# Designing an antibody Fv against ribosomal silencing factor RsfS

The target is bacterial RsfS: MSPKRSPKWSAQEKALLMARAALQKKPRDPVLLEVGESCSFADFFLILSGTSTRQTQALAGHLEETLRKQGIRPRGIEGMETGHWILMDYDEVIVHIFYESVREFYDLEGLWIEARHLPLFSDDSLPEVS

The starting Fv, numbered sequentially along each chain: VH: EVKLVESGGGLVQPGGSLKLSCAASGITGLIFLLSWVRQTPEKRLEWVAYIFELINYIYYPDTVKGRFTISRDNAKNSLYLQMSSLRSEDTAMYYCARIVLNGDPDEDTDVWGAGTTVTVSS VL: DIQMTQSPSSLSASLGGKVTITCKASQDIYEFLAWYQHKPGKGPRLLIQYSSELQPDIPSRFTGSGSGRDYSFSISNLEPEDIAIYYCLQKGPIGTFGGGTQLEIK

Predicted complex (target, then binder):
Amino acid sequence: MSPKRSPKWSAQEKALLMARAALQKKPRDPVLLEVGESCSFADFFLILSGTSTRQTQALAGHLEETLRKQGIRPRGIEGMETGHWILMDYDEVIVHIFYESVREFYDLEGLWIEARHLPLFSDDSLPEVS
Amino acid sequence: EVKLVESGGGLVQPGGSLKLSCAASGITGLIFLLSWVRQTPEKRLEWVAYIFELINYIYYPDTVKGRFTISRDNAKNSLYLQMSSLRSEDTAMYYCARIVLNGDPDEDTDVWGAGTTVTVSS
Amino acid sequence: DIQMTQSPSSLSASLGGKVTITCKASQDIYEFLAWYQHKPGKGPRLLIQYSSELQPDIPSRFTGSGSGRDYSFSISNLEPEDIAIYYCLQKGPIGTFGGGTQLEIK
């Protein structure tokens, strides 16, 4: 992306805003990982689960629509049609939406033990979604 | 479209070294393994190594760990396999493969090269 | 590691017939299983992913099924071009290939 404009949000502010938008649909086991020191693709992973492939698709659609109203658009989306593992690339933030058994099977968090968790349920840490 | 072309195979003595190359074009997406897989003379397929770049993870089975090194040069769109301390049991057809872990139909599919032969013999 | 046991190791069948190949996993693999066809001089070709999802341009006479630990792959109306080695692959973070099945047409 072009570096010529000051971002409206810091990478962390963007990640927390996106997490709050996602939480509106009550995903399973939401996790926000700070990965910037060990990942060249992004600064944060937002990891969510759904109880069915239909729910994972609905979570992705909700997040995309909500963020679009804020002027935040993804660079790409992978896996939407099957819904087993949906990746939404938002530059500084990559969203992973798993059907819950797929998340347990792949265990991305277990493979990447160096990533630092950010608390998603701290009282005043989430920006308000408008 | 994704296209993978291997090169660098040949005949090598035990204890020798060889470097395989894979020209990889058209690769998009993030949820895939870029890998080397070999077919032994007994027609078994075995992982040799792979990179899962999304989470900065590299895998080697115990049979090659410490002897083989996988690497990728994104500027050259190339995947490499540096092999050393070669043994007769490393004789195989070596394939470069992009294996999609979570693919939609029609857009994301597994792609394999045609292979390059490595023969380790006295 | 997850062990994949593919059976049988070889098959011989008549044109127009049907064959079935099985793969059994040492643990649940949540239907993350692919089937490949491999012919000499070419790389393996993906036929089926996610246990039963047929790839584009693959004829419907190829079918896959299964769940949990037990998976099956069938070819009906066998044709001469089906002579190949067939492999399963469980696509977990450390994937495991089945041992392969050589199909011959008599």
């Amino acid at each position: 992306m072009s570096p010529k404009r000051s971002p409206k949000w810091s990478a962390q502010e963007k990640a927390l805003l996106m997490a709050r938008a996602a939480l509106q649909k009550k995903p399973r086991d939401p996790v926000l990982l700070e990965v910037g020191e060990s990942c060249s693709f992004a600064d944060f992973f937002l990891i969510l689960s759904g109880t069915s492939t239909r729910q994972t698709q609905a979570l992705a659609g909700h997040l995309e629509e909500t963020l679009r109203k804020q002027g935040i658009r993804p660079r790409g989306i992978e896996g939407m049609e099957t819904g087993h593992w949906i990746l939404m690339d938002y530059d500084e933030v990559i969203v992973h939406i798993f059907y819950e058994s797929v998340r347990e099977f792949y265990d991305l968090e277990g493979l990447w033990i160096e990533a630092r968790h950010l608390p998603l349920f701290s009282d005043d840490s989430l920006p308000e979604v408008s | 479209e994704v296209k993978l072309v291997e090169s660098g195979g040949g005949l090598v003595q035990p204890g020798g070294s060889l470097k395989l190359s894979c020209a990889a074009s058209g690769i998009t997406g993030l949820i895939f393994l870029l890998s080397w897989v070999r077919q032994t003379p007994e027609k078994r397929l075995e992982w040799v190594a792979y990179i899962f770049e999304l989470i900065n993870y590299i895998y080697y089975p115990d049979t090659v760990k410490g002897r083989f090194t996988i690497s990728r040069d994104n500027a050259k769109n190339s995947l490499y396999l540096q092999m050393s301390s070669l043994r007769s049991e490393d004789t195989a057809m070596y394939y470069c493969a992009r294996i999609v872990l979570n693919g939609d139909p029609d857009e994301d599919t597994d792609v394999w090269g045609a292979g390059t032969t490595v023969t380790v013999s006295s | 590691d997850i062990q994949m046991t593919q059976s049988p190791s070889s098959l011989s069948a008549s044109l127009g017939g049907k064959v079935t190949i099985t793969c059994k996993a040492s643990q649940d693999i949540y239907e993350f299983l692919a089937w490949y066809q491999h012919k000499p001089g070419k790389g393996p070709r993906l036929l089926i992913q996610y246990s039963s999802e047929l790839q584009p341009d693959i004829p419907s006479r190829f079918t896959g099924s299964g769940s949990g630990r037990d998976y099956s792959f069938s070819i009906s109306n066998l044709e001469p071009e089906d002579i190949a080695i067939y492999y399963c692959l469980q696509k977990g973070p450390i994937g495991t290939f089945g041992g392969g099945t050589q199909l011959e047409i008599k």

All structures and binding outcomes here are computed predictions, not laboratory measurements.

## Around the target's Glu78 and His84

Round 1 changes heavy-chain glycine 29 to alanine, leucine 30 to isoleucine and glycine 103 to isoleucine. Predicted binding is worse than that of the incumbent, the best design so far. Ile30 in CDR-H1 loses leucine's contact with the target's Phe41, and neighboring Ile31 lets go of the target's Glu78. Branching near the backbone may unsettle this loop, though no edit is isolated.

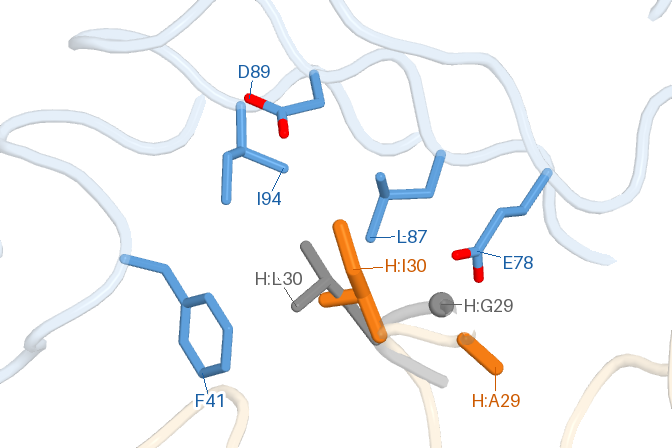
Heavy-chain leucine 30 to isoleucine and glycine 29 to alanine near Phe41, Glu78 and Leu87, with old side chains gray, new ones orange and target residues blue. These views use one predicted model apiece and draw its polar contacts as dashes; a bond that most other predictions lack is treated as absent in the text.

Round 2 changes light-chain tyrosine 30 to tryptophan and tyrosine 50 to leucine. This variant is expected to bind on par with the incumbent. Trp30 in CDR-L1 covers the target's Ser101 and Phe105 as tyrosine did, while Leu50 in CDR-L2 keeps the target's His84 and adds Thr82. Neither tyrosine hydroxyl seems essential.

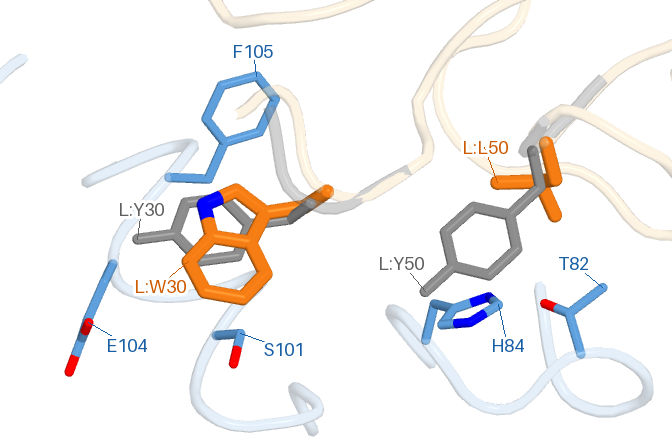
Light-chain tyrosine 30 to tryptophan and tyrosine 50 to leucine, with the target's Thr82, His84, Ser101 and Phe105.

Round 3 changes heavy-chain aspartate 104 to serine. The modelled variant is no different from the incumbent in binding. This CDR-H3 aspartate hydrogen-bonds to the target's backbone from Met80 to Thr82, but sits near the like-charged Glu81. Serine trades that network for a hydrogen bond to Glu81, so lost bonds and relieved repulsion may cancel.

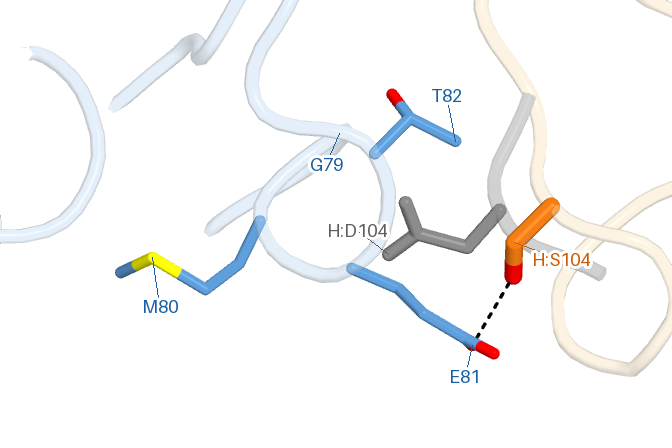
Heavy-chain aspartate 104 to serine beside the target's Gly79, Met80, Glu81 and Thr82.

## The target's strands

Round 4 changes heavy-chain glycine 29 to glutamate and leucine 54 to tyrosine. Binding is predicted to be worse than the incumbent's. Tyr54 in CDR-H2 adds the target's Phe41 and Ile94 and hydrogen-bonds to its His96. However, heavy-chain Leu30 loses Phe41 and Ile31 loses the target's Glu78. The larger ring may displace CDR-H1, or the new glutamate may repel Glu78.

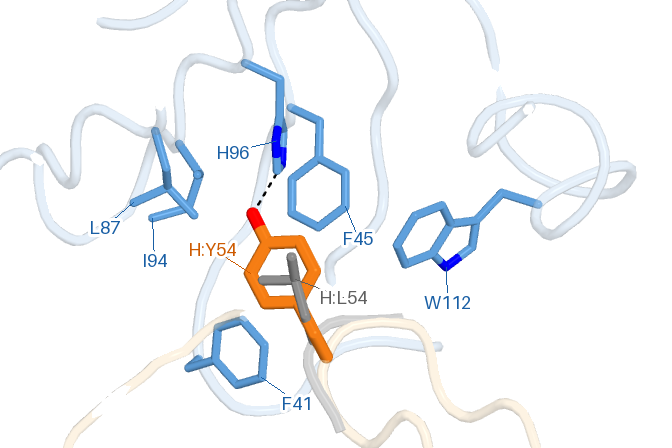
Heavy-chain leucine 54 to tyrosine among the target's Phe41, Phe45, Leu87, Ile94 and His96.

Round 5 changes heavy-chain isoleucine 31 to threonine. The variant is predicted to bind more strongly, and becomes the incumbent. Threonine retains the backbone hydrogen bond to the target's Glu78 and the packing against Trp85 and Leu87, and adds a side-chain hydrogen bond to Glu78. That probably explains the gain: it keeps isoleucine's branched shape while offering the acid a hydroxyl.

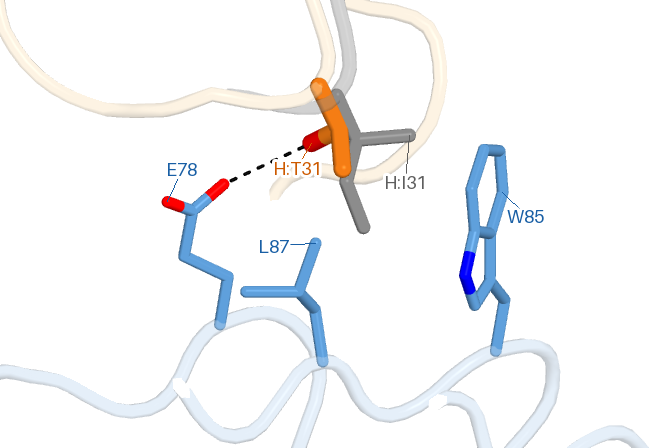
Heavy-chain isoleucine 31 to threonine, with the target's Glu78, Trp85 and Leu87.

Round 6 changes heavy-chain isoleucine 55 to serine, asparagine 102 to serine and proline 105 to leucine. This is a far weaker predicted binder than the incumbent. Previously, Ile55 lay against the target's Leu108, Leu111 and Trp112, Asn102 hydrogen-bonded to the backbone of its Trp85, and Pro105 only grazed the target. The variant cannot be placed reliably, so its contacts and the cause of the drop are uncertain.

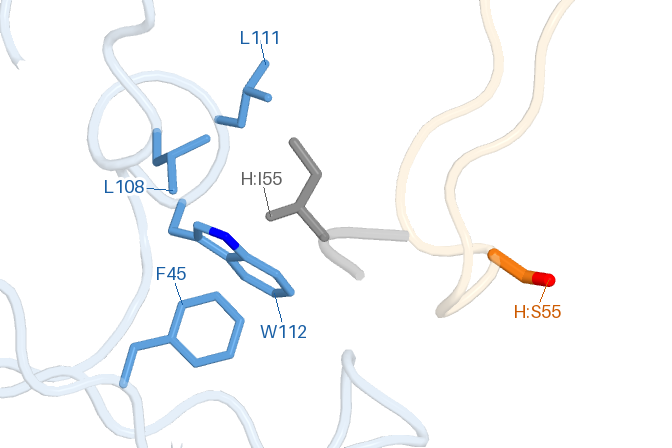
Heavy-chain isoleucine 55 to serine, overlaid on the earlier design's pose, with the target's Phe45, Leu108, Leu111 and Trp112.

## The Glu81 loop and the Phe105 helix

Round 7 changes heavy-chain aspartate 104 to serine and light-chain phenylalanine 32 to valine. Computed binding is on par with the incumbent's. Ser104 again hydrogen-bonds to the target's Glu81. The smaller Val32 in CDR-L1 gives up the target's His84 and Val102 but keeps Phe105 and Tyr106. Light-chain Glu53 gains a hydrogen bond to His84, perhaps compensating.

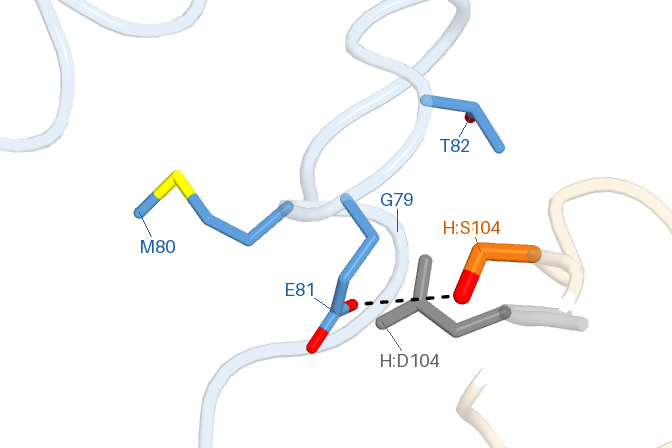
Heavy-chain aspartate 104 to serine against the target loop from Gly79 to Thr82.

Round 8 changes heavy-chain glutamate 53 to glutamine, asparagine 102 to serine and aspartate 104 to serine. The variant is predicted to bind more weakly than the incumbent. Gln53 slips back from the target's Phe41, while Ser102 still touches the target's Trp85 but loses the hydrogen bond to its backbone. Ser104 bonds to Glu81 as before and was neutral alone, so suspicion falls on the other edits, especially Ser102, which also featured in round 6.

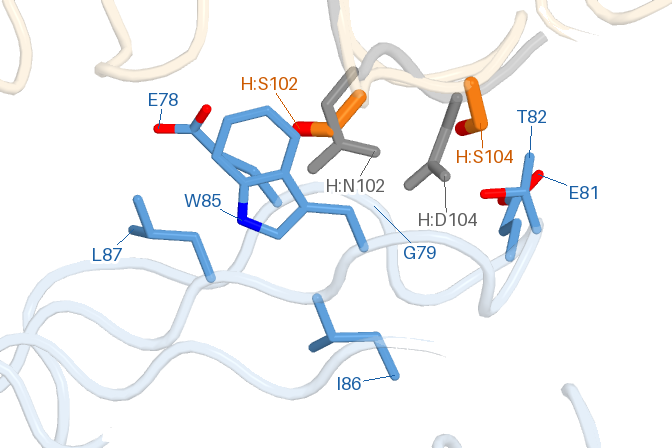
Heavy-chain aspartate 104 to serine and asparagine 102 to serine, with the target's Glu78, Glu81, Thr82 and Trp85.

Round 9 changes light-chain tyrosine 30 to glycine. The result is a far weaker predicted binder than the incumbent. Tyrosine rested on the target's Ser101 and Phe105, whereas glycine makes no lasting contact. Since tryptophan was tolerated, this helix surface appears to need a broad side chain over it. Glycine may also loosen the loop.

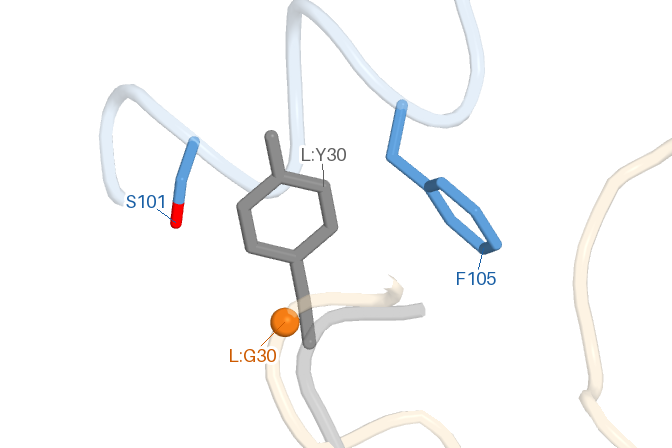
Light-chain tyrosine 30 to glycine opposite the target's Ser101 and Phe105.

Round 10 changes heavy-chain tyrosine 57 to glutamate and proline 105 to leucine, plus light-chain phenylalanine 32 to valine. Predicted binding is better than the incumbent's, and all three edits carry forward. Glu57 loses tyrosine's contact with the target's Leu111, Leu105 has no stable partner, and Val32 retains only the target's Phe105. Heavy-chain Leu54 shifts from the target's Phe45 toward Trp85, His96 and Leu108. These contacts do not readily explain the gain, and no single edit can take the credit.

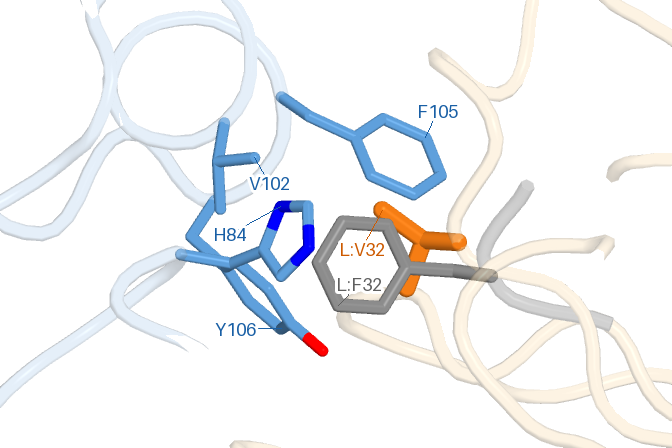
Light-chain phenylalanine 32 to valine, with the target's His84, Val102, Phe105 and Tyr106.

## The patches at Trp112 and Phe105

Round 11 changes heavy-chain isoleucine 55 to valine and aspartate 104 to asparagine. The variant is expected to bind on par with the incumbent. The shorter Val55 keeps the target's Leu111 but loses Trp112. Asn104 removes the charge beside the target's Glu81, yet hydrogen-bonds only to the backbone of Gly79. As with serine, less repulsion may offset reduced bonding.

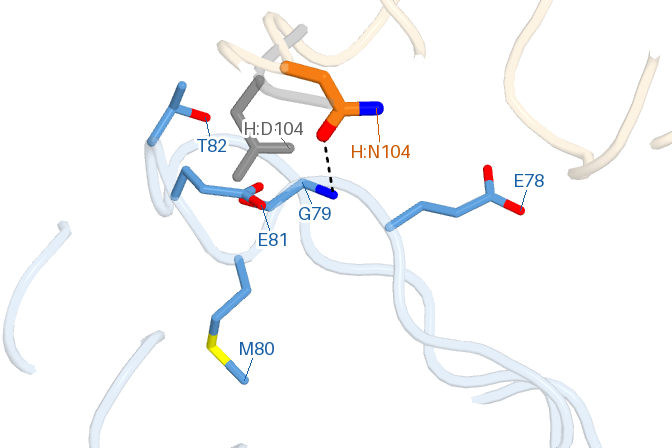
Heavy-chain aspartate 104 to asparagine beside the target loop from Glu78 to Thr82.

Round 12 changes light-chain aspartate 28 to isoleucine. The variant is no different from the incumbent in modelled binding. Both side chains merely brush the target's Phe105, so this CDR-L1 position probably lies too far out for added hydrophobicity to help.

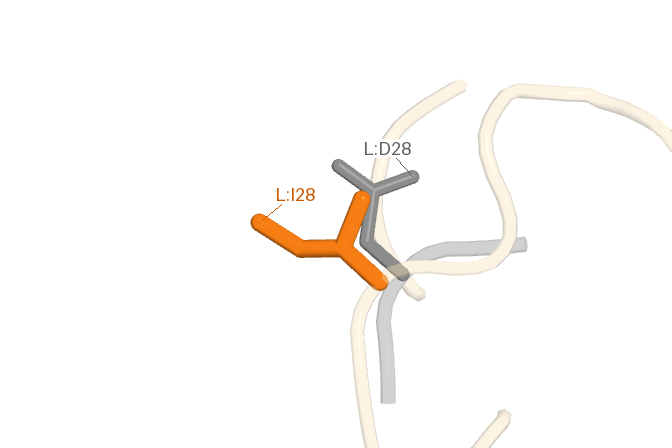
Light-chain aspartate 28 to isoleucine, with no target residue near enough to draw.

Round 13 changes heavy-chain isoleucine 55 to serine and glutamate 107 to proline. Binding is predicted to be better than the incumbent's, and this becomes the new incumbent. Ser55 keeps the target's Trp112, while heavy-chain Phe52 takes over the contact with Leu111 and Leu54 regains the target's Phe45 at the expense of Trp85. Position 107 has no persistent contact either way, though proline might stiffen CDR-H3. Either edit could be responsible, and Ser55, also present in round 6, is evidently tolerated in this setting.

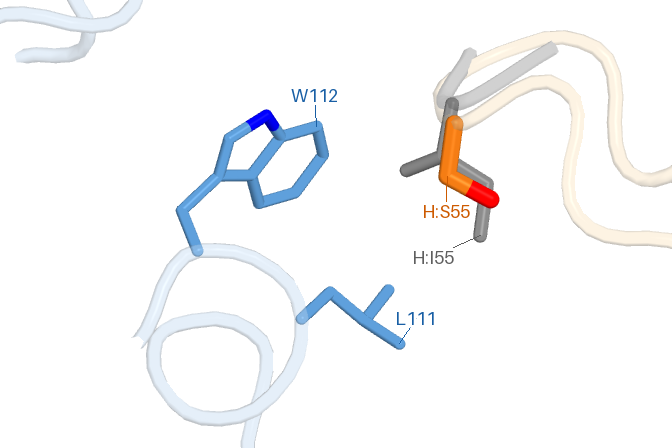
Heavy-chain isoleucine 55 to serine next to the target's Leu111 and Trp112.

Round 14 changes light-chain tyrosine 30 to phenylalanine. The variant is expected to match the incumbent in binding. Phenylalanine covers the target's Ser101 and Phe105 just as tyrosine does. Alongside the tryptophan and glycine results, this suggests that the ring matters and the hydroxyl is dispensable.

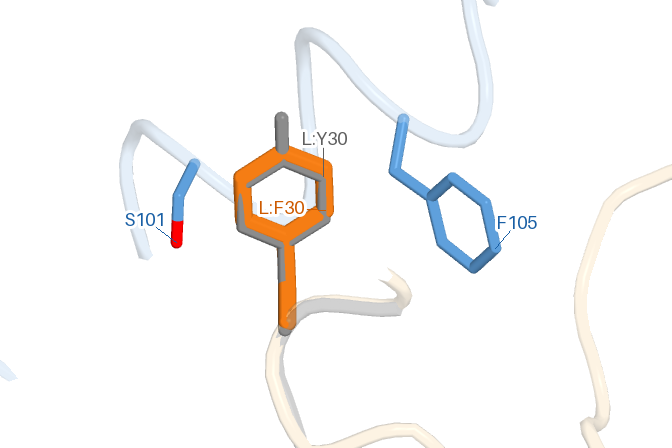
Light-chain tyrosine 30 to phenylalanine over the target's Ser101 and Phe105.

Round 15 changes heavy-chain serine 55 to aspartate. This is a far weaker predicted binder than the incumbent. Aspartate still touches the target's Trp112, while heavy-chain Asp104 loses its hydrogen bond to the backbone of the target's Thr82. The contacts change little for so large a drop. Because uncharged isoleucine, valine and serine can all be accommodated, the likely cost is stripping water from a charge beside a hydrophobic patch.

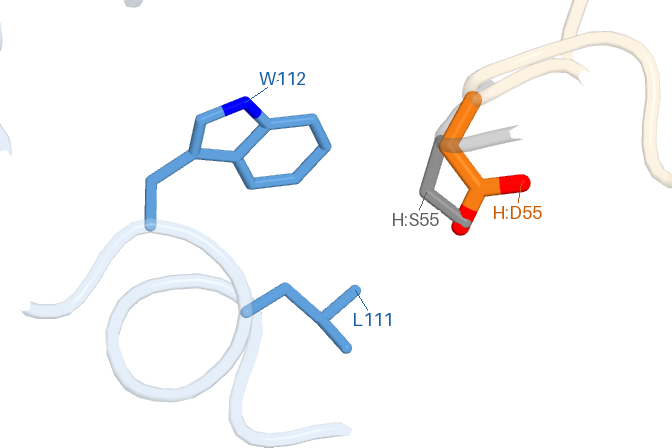
Heavy-chain serine 55 to aspartate, with the target's Leu111 and Trp112.

## The whole interface

The best design comes from round 13. It carries heavy-chain Thr31, Ser55, Glu57, Leu105 and Pro107 and light-chain Val32, and is predicted to bind far better than the start, with a confidently modelled interface.

Its sequence is: VH: EVKLVESGGGLVQPGGSLKLSCAASGITGLTFLLSWVRQTPEKRLEWVAYIFELSNEIYYPDTVKGRFTISRDNAKNSLYLQMSSLRSEDTAMYYCARIVLNGDLDPDTDVWGAGTTVTVSS VL: DIQMTQSPSSLSASLGGKVTITCKASQDIYEVLAWYQHKPGKGPRLLIQYSSELQPDIPSRFTGSGSGRDYSFSISNLEPEDIAIYYCLQKGPIGTFGGGTQLEIK

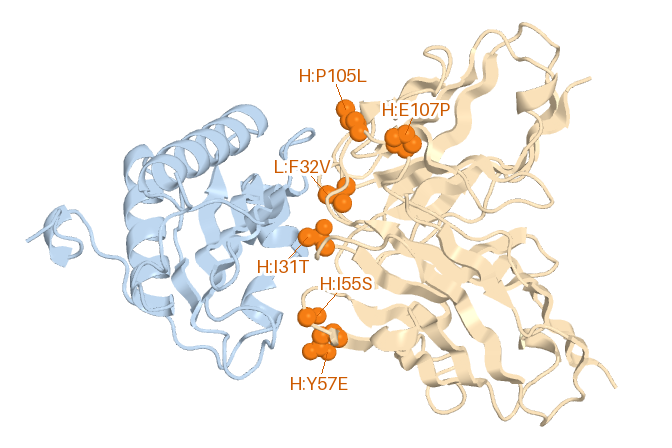
The final complex, with the target pale blue, the binder pale orange and side chains that differ from the start as orange spheres.

The predictions favor an aromatic ring at light-chain 30, covering the target's Ser101 and Phe105, and threonine at heavy-chain 31, bonding to the target's Glu78 while packing against Trp85 and Leu87. Less directly, they support keeping heavy-chain Leu30 and Leu54 on the hydrophobic surface around the target's Phe41, and heavy-chain Asn102 on the backbone of the target's Trp85. Heavy-chain 55 appears to need an uncharged side chain beside the target's Trp112, while heavy-chain 104 accepts aspartate, serine or asparagine against the Glu81 loop.

The clearest things to avoid, by these predictions, are glycine at light-chain 30 and aspartate at heavy-chain 55. Combinations that pull CDR-H1 away from the target's Glu78 also fare poorly, even when they add contacts elsewhere.